# Designing a nanobody against a NUMOD4 domain-containing protein

Target, from a Chryseobacterium NUMOD4 domain-containing protein: MNLPPDIKDQYVRDVLCNTSLQDLPEEEWKLVENFENYAISNYGRLKSLERWTFLPNKTKGKKEPELIMKLILVTQFNQYLQRNFYQIHCSLSSEGKKYRKSIARLVYYHFVEKFDFDDRNILISCNDDNTFHVHYTNLEKITSSEKRLKTFRLNRARNRDFIYKQPVSQYTVEGNWVADFESMYDA

Starting nanobody: EVQLVESGGGLVQPGGSLRLSCAASGVTGRIISGGWFRQAPGKGREFVATHYSSGSSGRTNYADSVKGRFTISRDNAGNSVYLQMNSLRAEDTAVYYCLFMLESSGGSFKVKSYWGQGTQVTVSS

The predicted pose of the binder on its target:
């Protein structure tokens, strides 16, 4: 629904854009840690749970229904490959504040293995290098150093000297850029 | 069948204290949160306090009008939630309702809300 019309991936249509409350085959849900109003599925769908909310200027609560949340497509253009790279994010609310979270990180954390969620040196990579495929069986945990090494091996014919000279002190920001680039390369 | 029973209401003088209890029975899933709402005569039902038990390490929220005077707590073993009300004021007079948010058992994760029948709190000089 917030998709560019040229996105034709079947997982995007059947899963990520599927707002039906009916479970997908073998779909499991877990409460998002520290966000008690949300559940994440092993497919990467996000559910807003039934709850009561309060408007600041009213004394009367409002019942919010259960619904499947729309996800956020993050697009980054890579000038060297002349390609768009994609990540799937969500917006979670807690105590009146909004938090942007990676769906792949949420799925991995809840269905594969807990990790320090705030450690930006930890990246979640898709095994098939397709960043739309956020199903828990298609995710692996890697470090920024491991991602840079994979990128160097994949890009040595194109940009070997450039990769060697990139600043290491910017792991989290460049790591995300490198992860997006590598994840999209073999799709 | 999930049933919620409030207790501990009554008549109290300004500056007094009361402790409300809400016991849940027939619970087949995990209790995600417990909370309290109140309704004064001629007014809508308003939020008082909530306690989130899952993943939030006992995260609590209070209405501004009760912060520092009321304390919500929970007994996980008894499926009960409590509201300690101190320094009561006339404007705290209301019917107090407990609200539980329960995770349903089964393959699909769903949360349902359940209300108690209410307990009267009257603060009168």
């Amino acid at each position: 629904m917030n998709l560019p019309p040229d996105i034709k991936d079947q997982y995007v249509r059947d899963v990520l854009c599927n707002t039906s409350l009916q479970d997908l085959p073998e779909e499991e849900w877990k409460l998002v840690e520290n966000f008690e109003n949300y559940a994440i599925s092993n497919y990467g769908r996000l559910k807003s749970l039934e709850r009561w909310t309060f408007l600041p200027n009213k004394t009367k609560g409002k019942k919010e229904p259960e619904l499947i949340m729309k996800l956020i497509l993050v697009t980054q253009f890579n000038q060297y490959l002349q390609r768009n790279f994609y990540q799937i994010h969500c917006s979670l609310s807690s105590e009146g504040k909004k938090y942007r979270k990676s769906i792949a990180r949420l799925v991995y954390y809840h269905f594969v293995e807990k990790f320090d969620f705030d450690d930006r040196n930890i990246l979640i990579s898709c095994n098939d290098d397709n960043t739309f495929h956020v199903h828990y069986t298609n995710l692996e945990k890697i470090t920024s150093s491991e991602k840079r090494l994979k990128t160097f091996r994949l890009n040595r014919a194109r940009n070997r000297d450039f990769i060697y000279k990139q600043p290491v002190s910017q792991y989290t920001v460049e790591g995300n850029w490198v992860a997006d680039f590598e994840s999209m390369y073999d799709a | 069948e999930v049933q919620l029973v409030e207790s501990g209401g009554g008549l109290v003088q300004p500056g007094g204290s009361l402790r409300l209890s809400c016991a849940a029975s027939g619970v087949t899933g995990r209790i995600i949160s417990g909370g309290w709402f109140r309704q004064a005569p001629g007014k809508g039902r308003e939020f008082v306090a909530t306690h989130y038990s899952s993943g939030s390490s006992g995260r609590t929220n209070y209405a501004d009008s009760v912060k520092g005077r009321f304390t919500i707590s929970r007994d996980n073993a008894g499926n009960s939630v409590y509201l300690q009300m101190n320094s009561l004021r006339a404007e705290d007079t209301a019917v107090y309702y407990c609200l539980f948010m329960l995770e349903s058992s089964g393959g699909s994760f769903k949360v349902k809300s359940y209300w108690g029948q209410g307990t009267q709190v009257t603060v009168s000089s």

The site combines target strands, bearing W29, L31, K47, W52 and K63, with loops bearing L21, E36, L49, E50 and E66. It offers both hydrophobic and charged side chains.

Structures and binding effects alike are computed, not measured, and may be mistaken. Numbering is sequential along each chain, without an antibody scheme. Each design modifies the incumbent, the best sequence so far.

## 1. S113->E

We try S113->E in CDR3, and predicted binding rises. The starting nanobody has no reliable placement on the target. Now E113 forms a salt bridge with target K63, which plausibly outweighs repulsion from nearby target E50. This design becomes the incumbent.

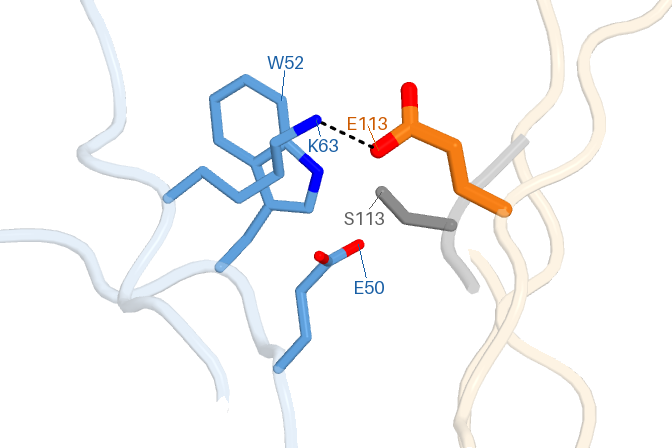
S113->E, old side chain gray and new orange, with target E50, W52 and K63 in blue. Only one of the repeated predictions is pictured each time, with dashes for its possible hydrogen bonds; a bond that most other predictions lack is treated as absent in the text.

## 2. G55->A

The G55->A variant's affinity is estimated to be close to the incumbent's. In CDR2, glycine only grazes target N34 and alanine makes no lasting contact, so little seems at stake. Glycine stays.

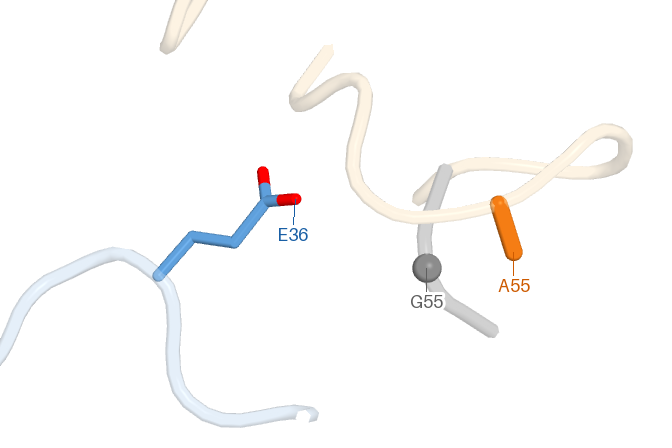
G55->A with target E36.

## 3. S56->A + V111->I

With S56->A + V111->I, the modelled interaction suffers. Previously, S56 in CDR2 brushes target N34 and V111 in CDR3 rests against target L49. The variant cannot be placed reliably, and we cannot apportion the blame. Neither substitution is kept.

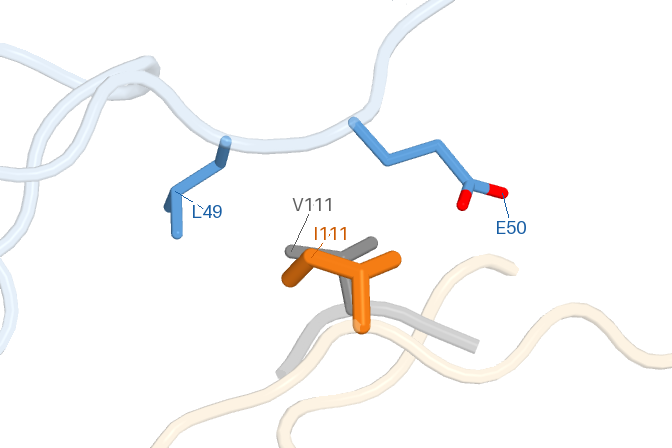
V111->I with target L49 and E50.

## 4. V111->A

The V111->A variant is predicted to bind far less strongly. Alanine lacks the two methyl groups that help valine cover target L49, and the complex no longer has a dependable arrangement. That hydrophobic contact may help seat CDR3, so valine stays.

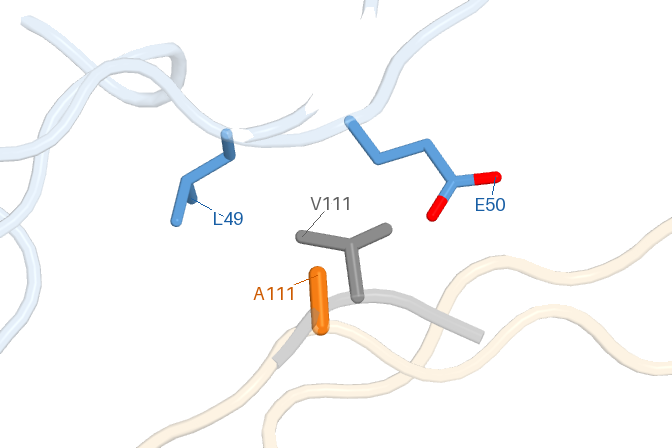
V111->A with target L49 and E50.

## 5. S57->N

With S57->N, predicted binding holds steady. Neither polar side chain at this CDR2 position engages the target consistently, and the incumbent stands.

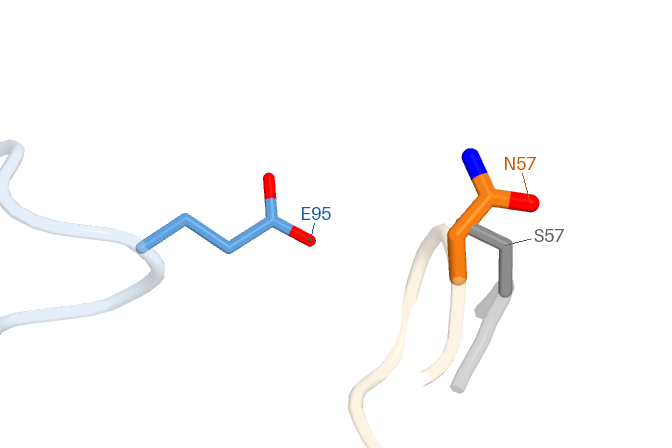
S57->N with target E95.

## 6. S33->Q

Between the incumbent and the S33->Q variant, the better predicted binder is the variant. Serine, in CDR1, has no stable contact. The longer glutamine lies against target W52 and hydrogen-bonds to its backbone, so reach and a polar tip probably both help. Q33 is carried forward.

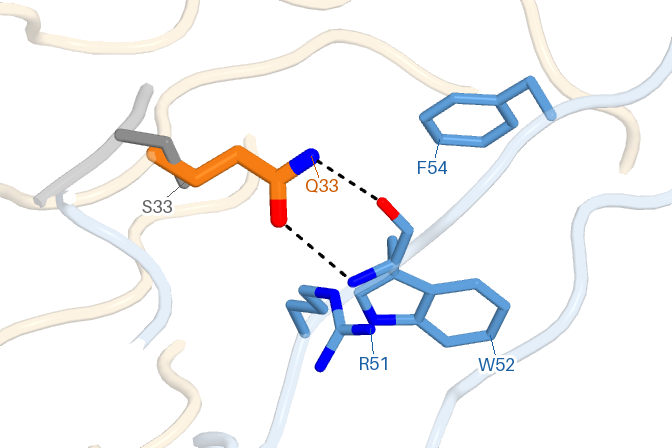
S33->Q with target R51, W52 and F54.

## 7. I32->V

We try I32->V in CDR1, and modelled binding drops. Both side chains pack against target E36, so the contacts leave the loss unexplained. Isoleucine stays.

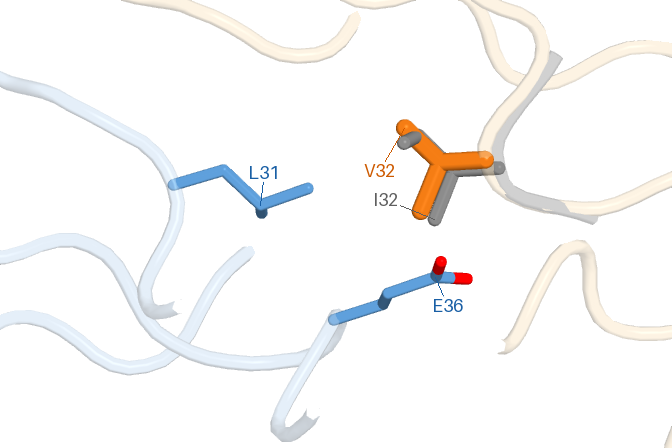
I32->V with target L31 and E36.

## 8. E103->L + F109->L

The E103->L + F109->L variant's affinity is estimated to exceed the incumbent's. In CDR3, E103 has no persistent partner, whereas L103 meets target L31. F109 covers target W29, L31, A39 and L49; L109 covers W29, K30 and L31, keeping the backbone hydrogen bond to target K47.

Elsewhere, binder R30 gains a salt bridge with target E36, binder K110 a hydrogen bond to target L21's backbone, and binder V111 contact with target E50. Two leucines around target L31 make chemical sense, but neither can be credited alone. Both join the incumbent.

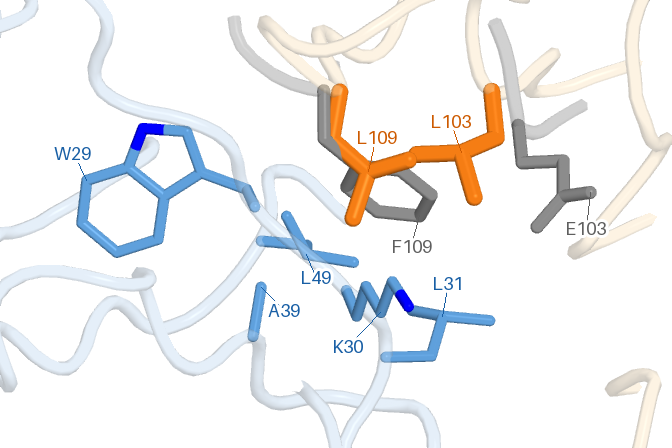
E103->L + F109->L with target W29, K30, L31, A39 and L49.

## 9. L109->N

With L109->N, the predicted interaction suffers badly. Asparagine retains only target W29, giving up K30, L31 and the bond to K47. Binder I32 picks up target L31 and L49, but the R30 salt bridge goes, as do hydrogen bonds from binder G107 and S108 to target W29 and D23. A short polar side chain seems to unsettle the loop in this hydrophobic setting. Leucine stays.

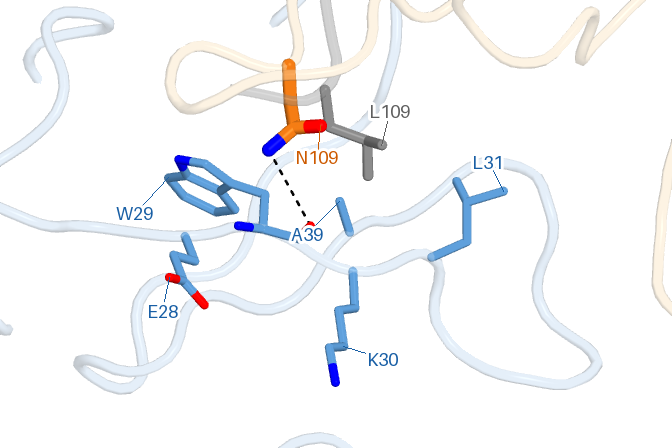
L109->N with target E28, W29, K30, L31 and A39.

## 10. V111->L

The V111->L variant is expected to bind much less strongly. Leucine touches target L49 and E50 just as valine does, while binder K110 loses its bond to target L21. Since alanine also fares badly, this position may require valine's particular size and branching. Valine stays.

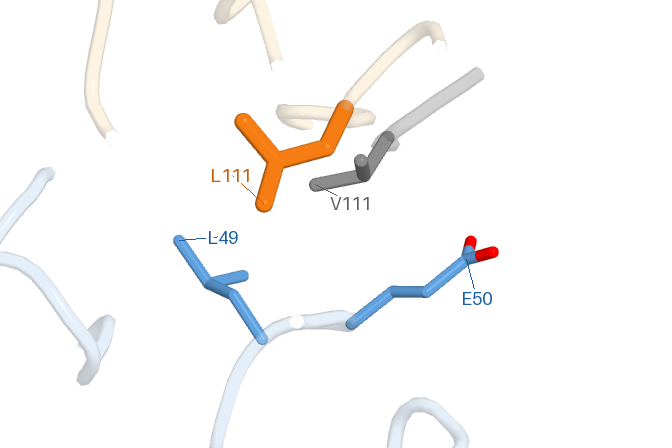
V111->L with target L49 and E50.

## 11. Y52->N

With Y52->N in CDR2, computed binding holds steady. The binder's tyrosine hydrogen-bonds to the backbone of target W52, while asparagine finds no regular partner. That bond appears dispensable, but without a gain the incumbent stands.

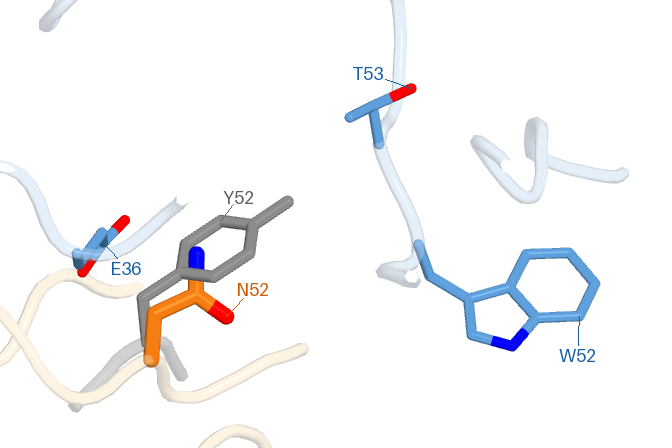
Y52->N with target E36, W52 and T53.

## 12. S53->V

Between the incumbent and the S53->V variant, neither is predicted to bind better. Serine, in CDR2, skims target E36, and valine makes no sustained contact. Binder K110 loses its bond to target L21 here too, so that loss alone is a poor explanation for weaker predicted binding in other designs. Serine stays.

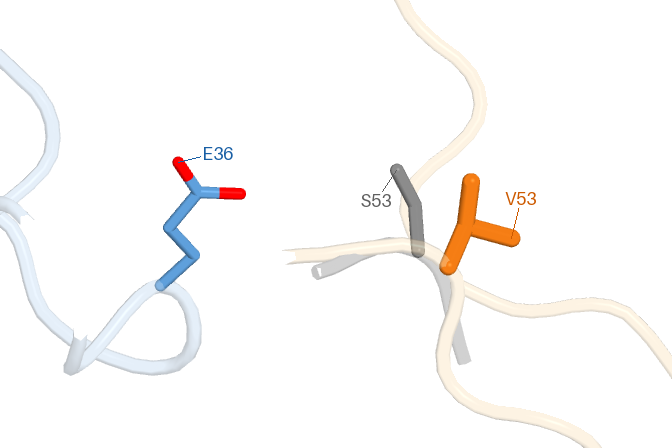
S53->V with target E36.

## 13. E113->M

We try E113->M, and predicted binding falls. In the incumbent, glutamate hydrogen-bonds to target W52 and pairs with target K63; methionine merely leans on W52. Binder Y52 gains contact with target N37, while binder E46 and K110 lose target T59 and L21. Glutamate's polar interactions seem worth the nearby charge of target E50, and it stays.

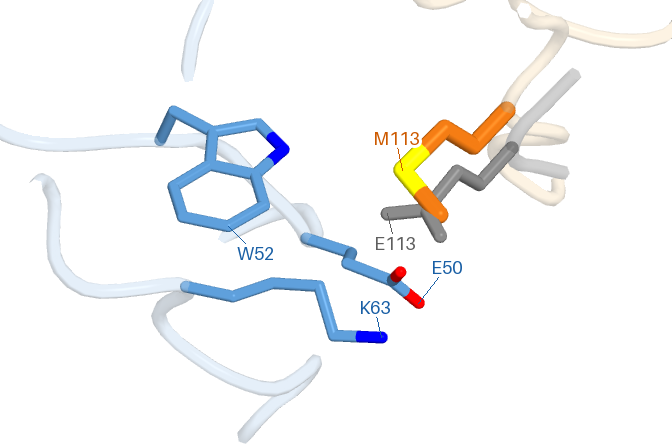
E113->M with target E50, W52 and K63.

## 14. S56->Q + K110->W

The S56->Q + K110->W variant's affinity is estimated to be below the incumbent's. Position 56 loses its faint contact with target N34. K110, though near positively charged target K47, bonds to target L21's backbone and forms a salt bridge with target E66; tryptophan only brushes E66.

Binder Y52 gains packing and a hydrogen bond with target N37. The missing salt bridge is a plausible cause, but neither substitution is tested alone. Both are dropped.

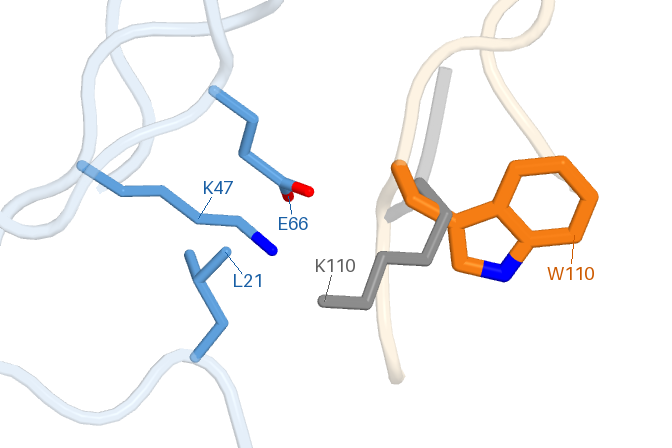
K110->W with target L21, K47 and E66.

## 15. L109->V

With L109->V, the modelled interaction suffers. Valine keeps target W29, K30 and the backbone bond to K47, but trades L31 for A39 and L49. The bond from binder K110 to target L21 also goes. Hydrophobicity alone seems insufficient, and reaching L31 may matter. Leucine stays.

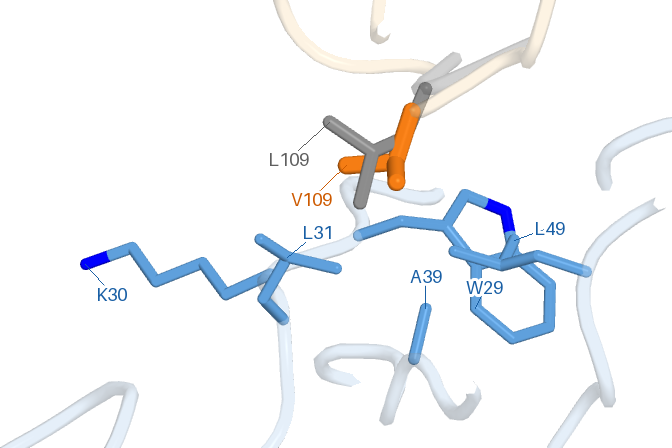
L109->V with target W29, K30, L31, A39 and L49.

## 16. L109->Q

The L109->Q variant is predicted to bind less strongly. Glutamine keeps target W29 and K47 and adds a hydrogen bond to W29's backbone, but leaves K30 and L31. Binder Y52 and L103 gain target R51 and L49, while binder K110 loses target L21. Like asparagine and valine, glutamine misses L31, suggesting that this packing outweighs an extra hydrogen bond. Leucine stays.

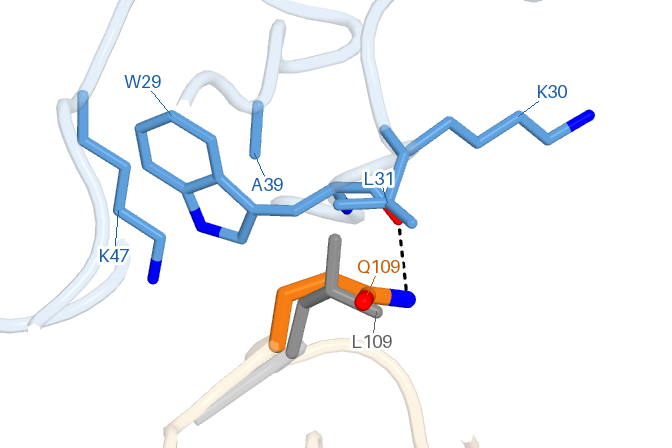
L109->Q with target W29, K30, L31, A39 and K47.

## 17. Y52->H + V111->Y

With Y52->H + V111->Y, predicted binding weakens sharply. Binder position 52 exchanges its hydrogen bond to target W52 for one to N37. Y111 still contacts target L49 and E50, but binder S108 loses its backbone bond to target K47, and binder K110 parts from target L21 and K47.

Earlier single substitutions make bulk at 111 the likelier cause, though this pair cannot establish it. The incumbent stands.

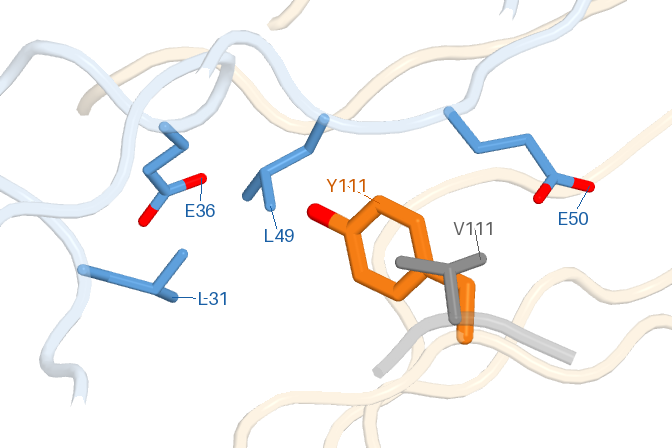
V111->Y with target L31, E36, L49 and E50.

## 18. L103->Y

Between the incumbent and the L103->Y variant, the better predicted binder is the incumbent. Both side chains meet target L31, and binder K110 again loses target L21. The larger ring may fit less well, but the contacts give no clear explanation. Leucine stays.

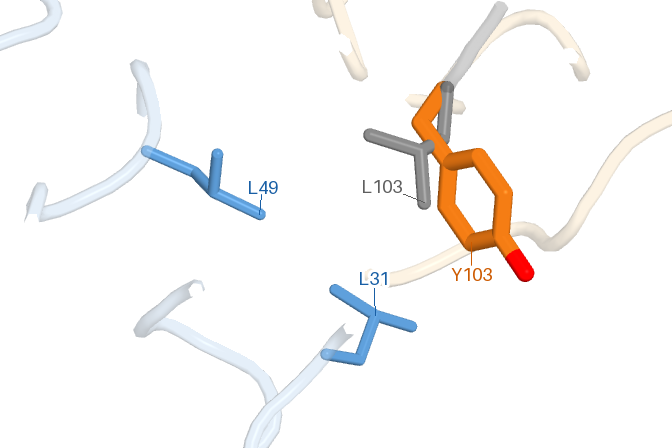
L103->Y with target L31 and L49.

## What this target wants

The best sequence is design 8, carrying S33->Q + E103->L + F109->L + S113->E. It is predicted to bind far better than the start, with moderate confidence in its interface.

Final nanobody: EVQLVESGGGLVQPGGSLRLSCAASGVTGRIIQGGWFRQAPGKGREFVATHYSSGSSGRTNYADSVKGRFTISRDNAGNSVYLQMNSLRAEDTAVYYCLFMLLSSGGSLKVKEYWGQGTQVTVSS

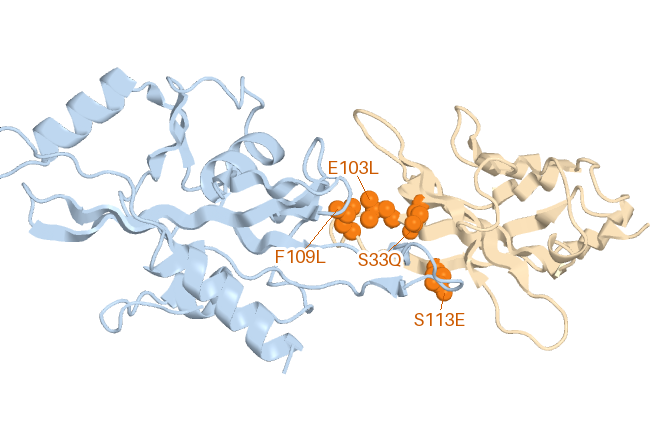
The final complex, target pale blue and nanobody pale orange, with side chains that differ from the start as orange spheres.

The predictions favor aliphatic side chains of particular shapes in CDR3: leucines at 103 and 109 around target L31, and valine at 111 against target L49 and E50. Binder residues 107 to 109 also hydrogen-bond to target D23, W29 and K47.

A second cluster surrounds target W52. Here the predictions favor binder Q33 and E113, alongside hydrophobic F37, L99, M101 and W115, which go untested. Salt bridges join binder E113, K110 and R30 to target K63, E66 and E36, respectively; only the first is probed by a single substitution at its binder position.

The predictions argue against replacing V111, putting polar or smaller side chains at 109, shortening I32, enlarging L103 to tyrosine, or exchanging E113's charge for methionine. Single substitutions at CDR2 positions 52, 53, 55 and 57 leave expected binding about the same.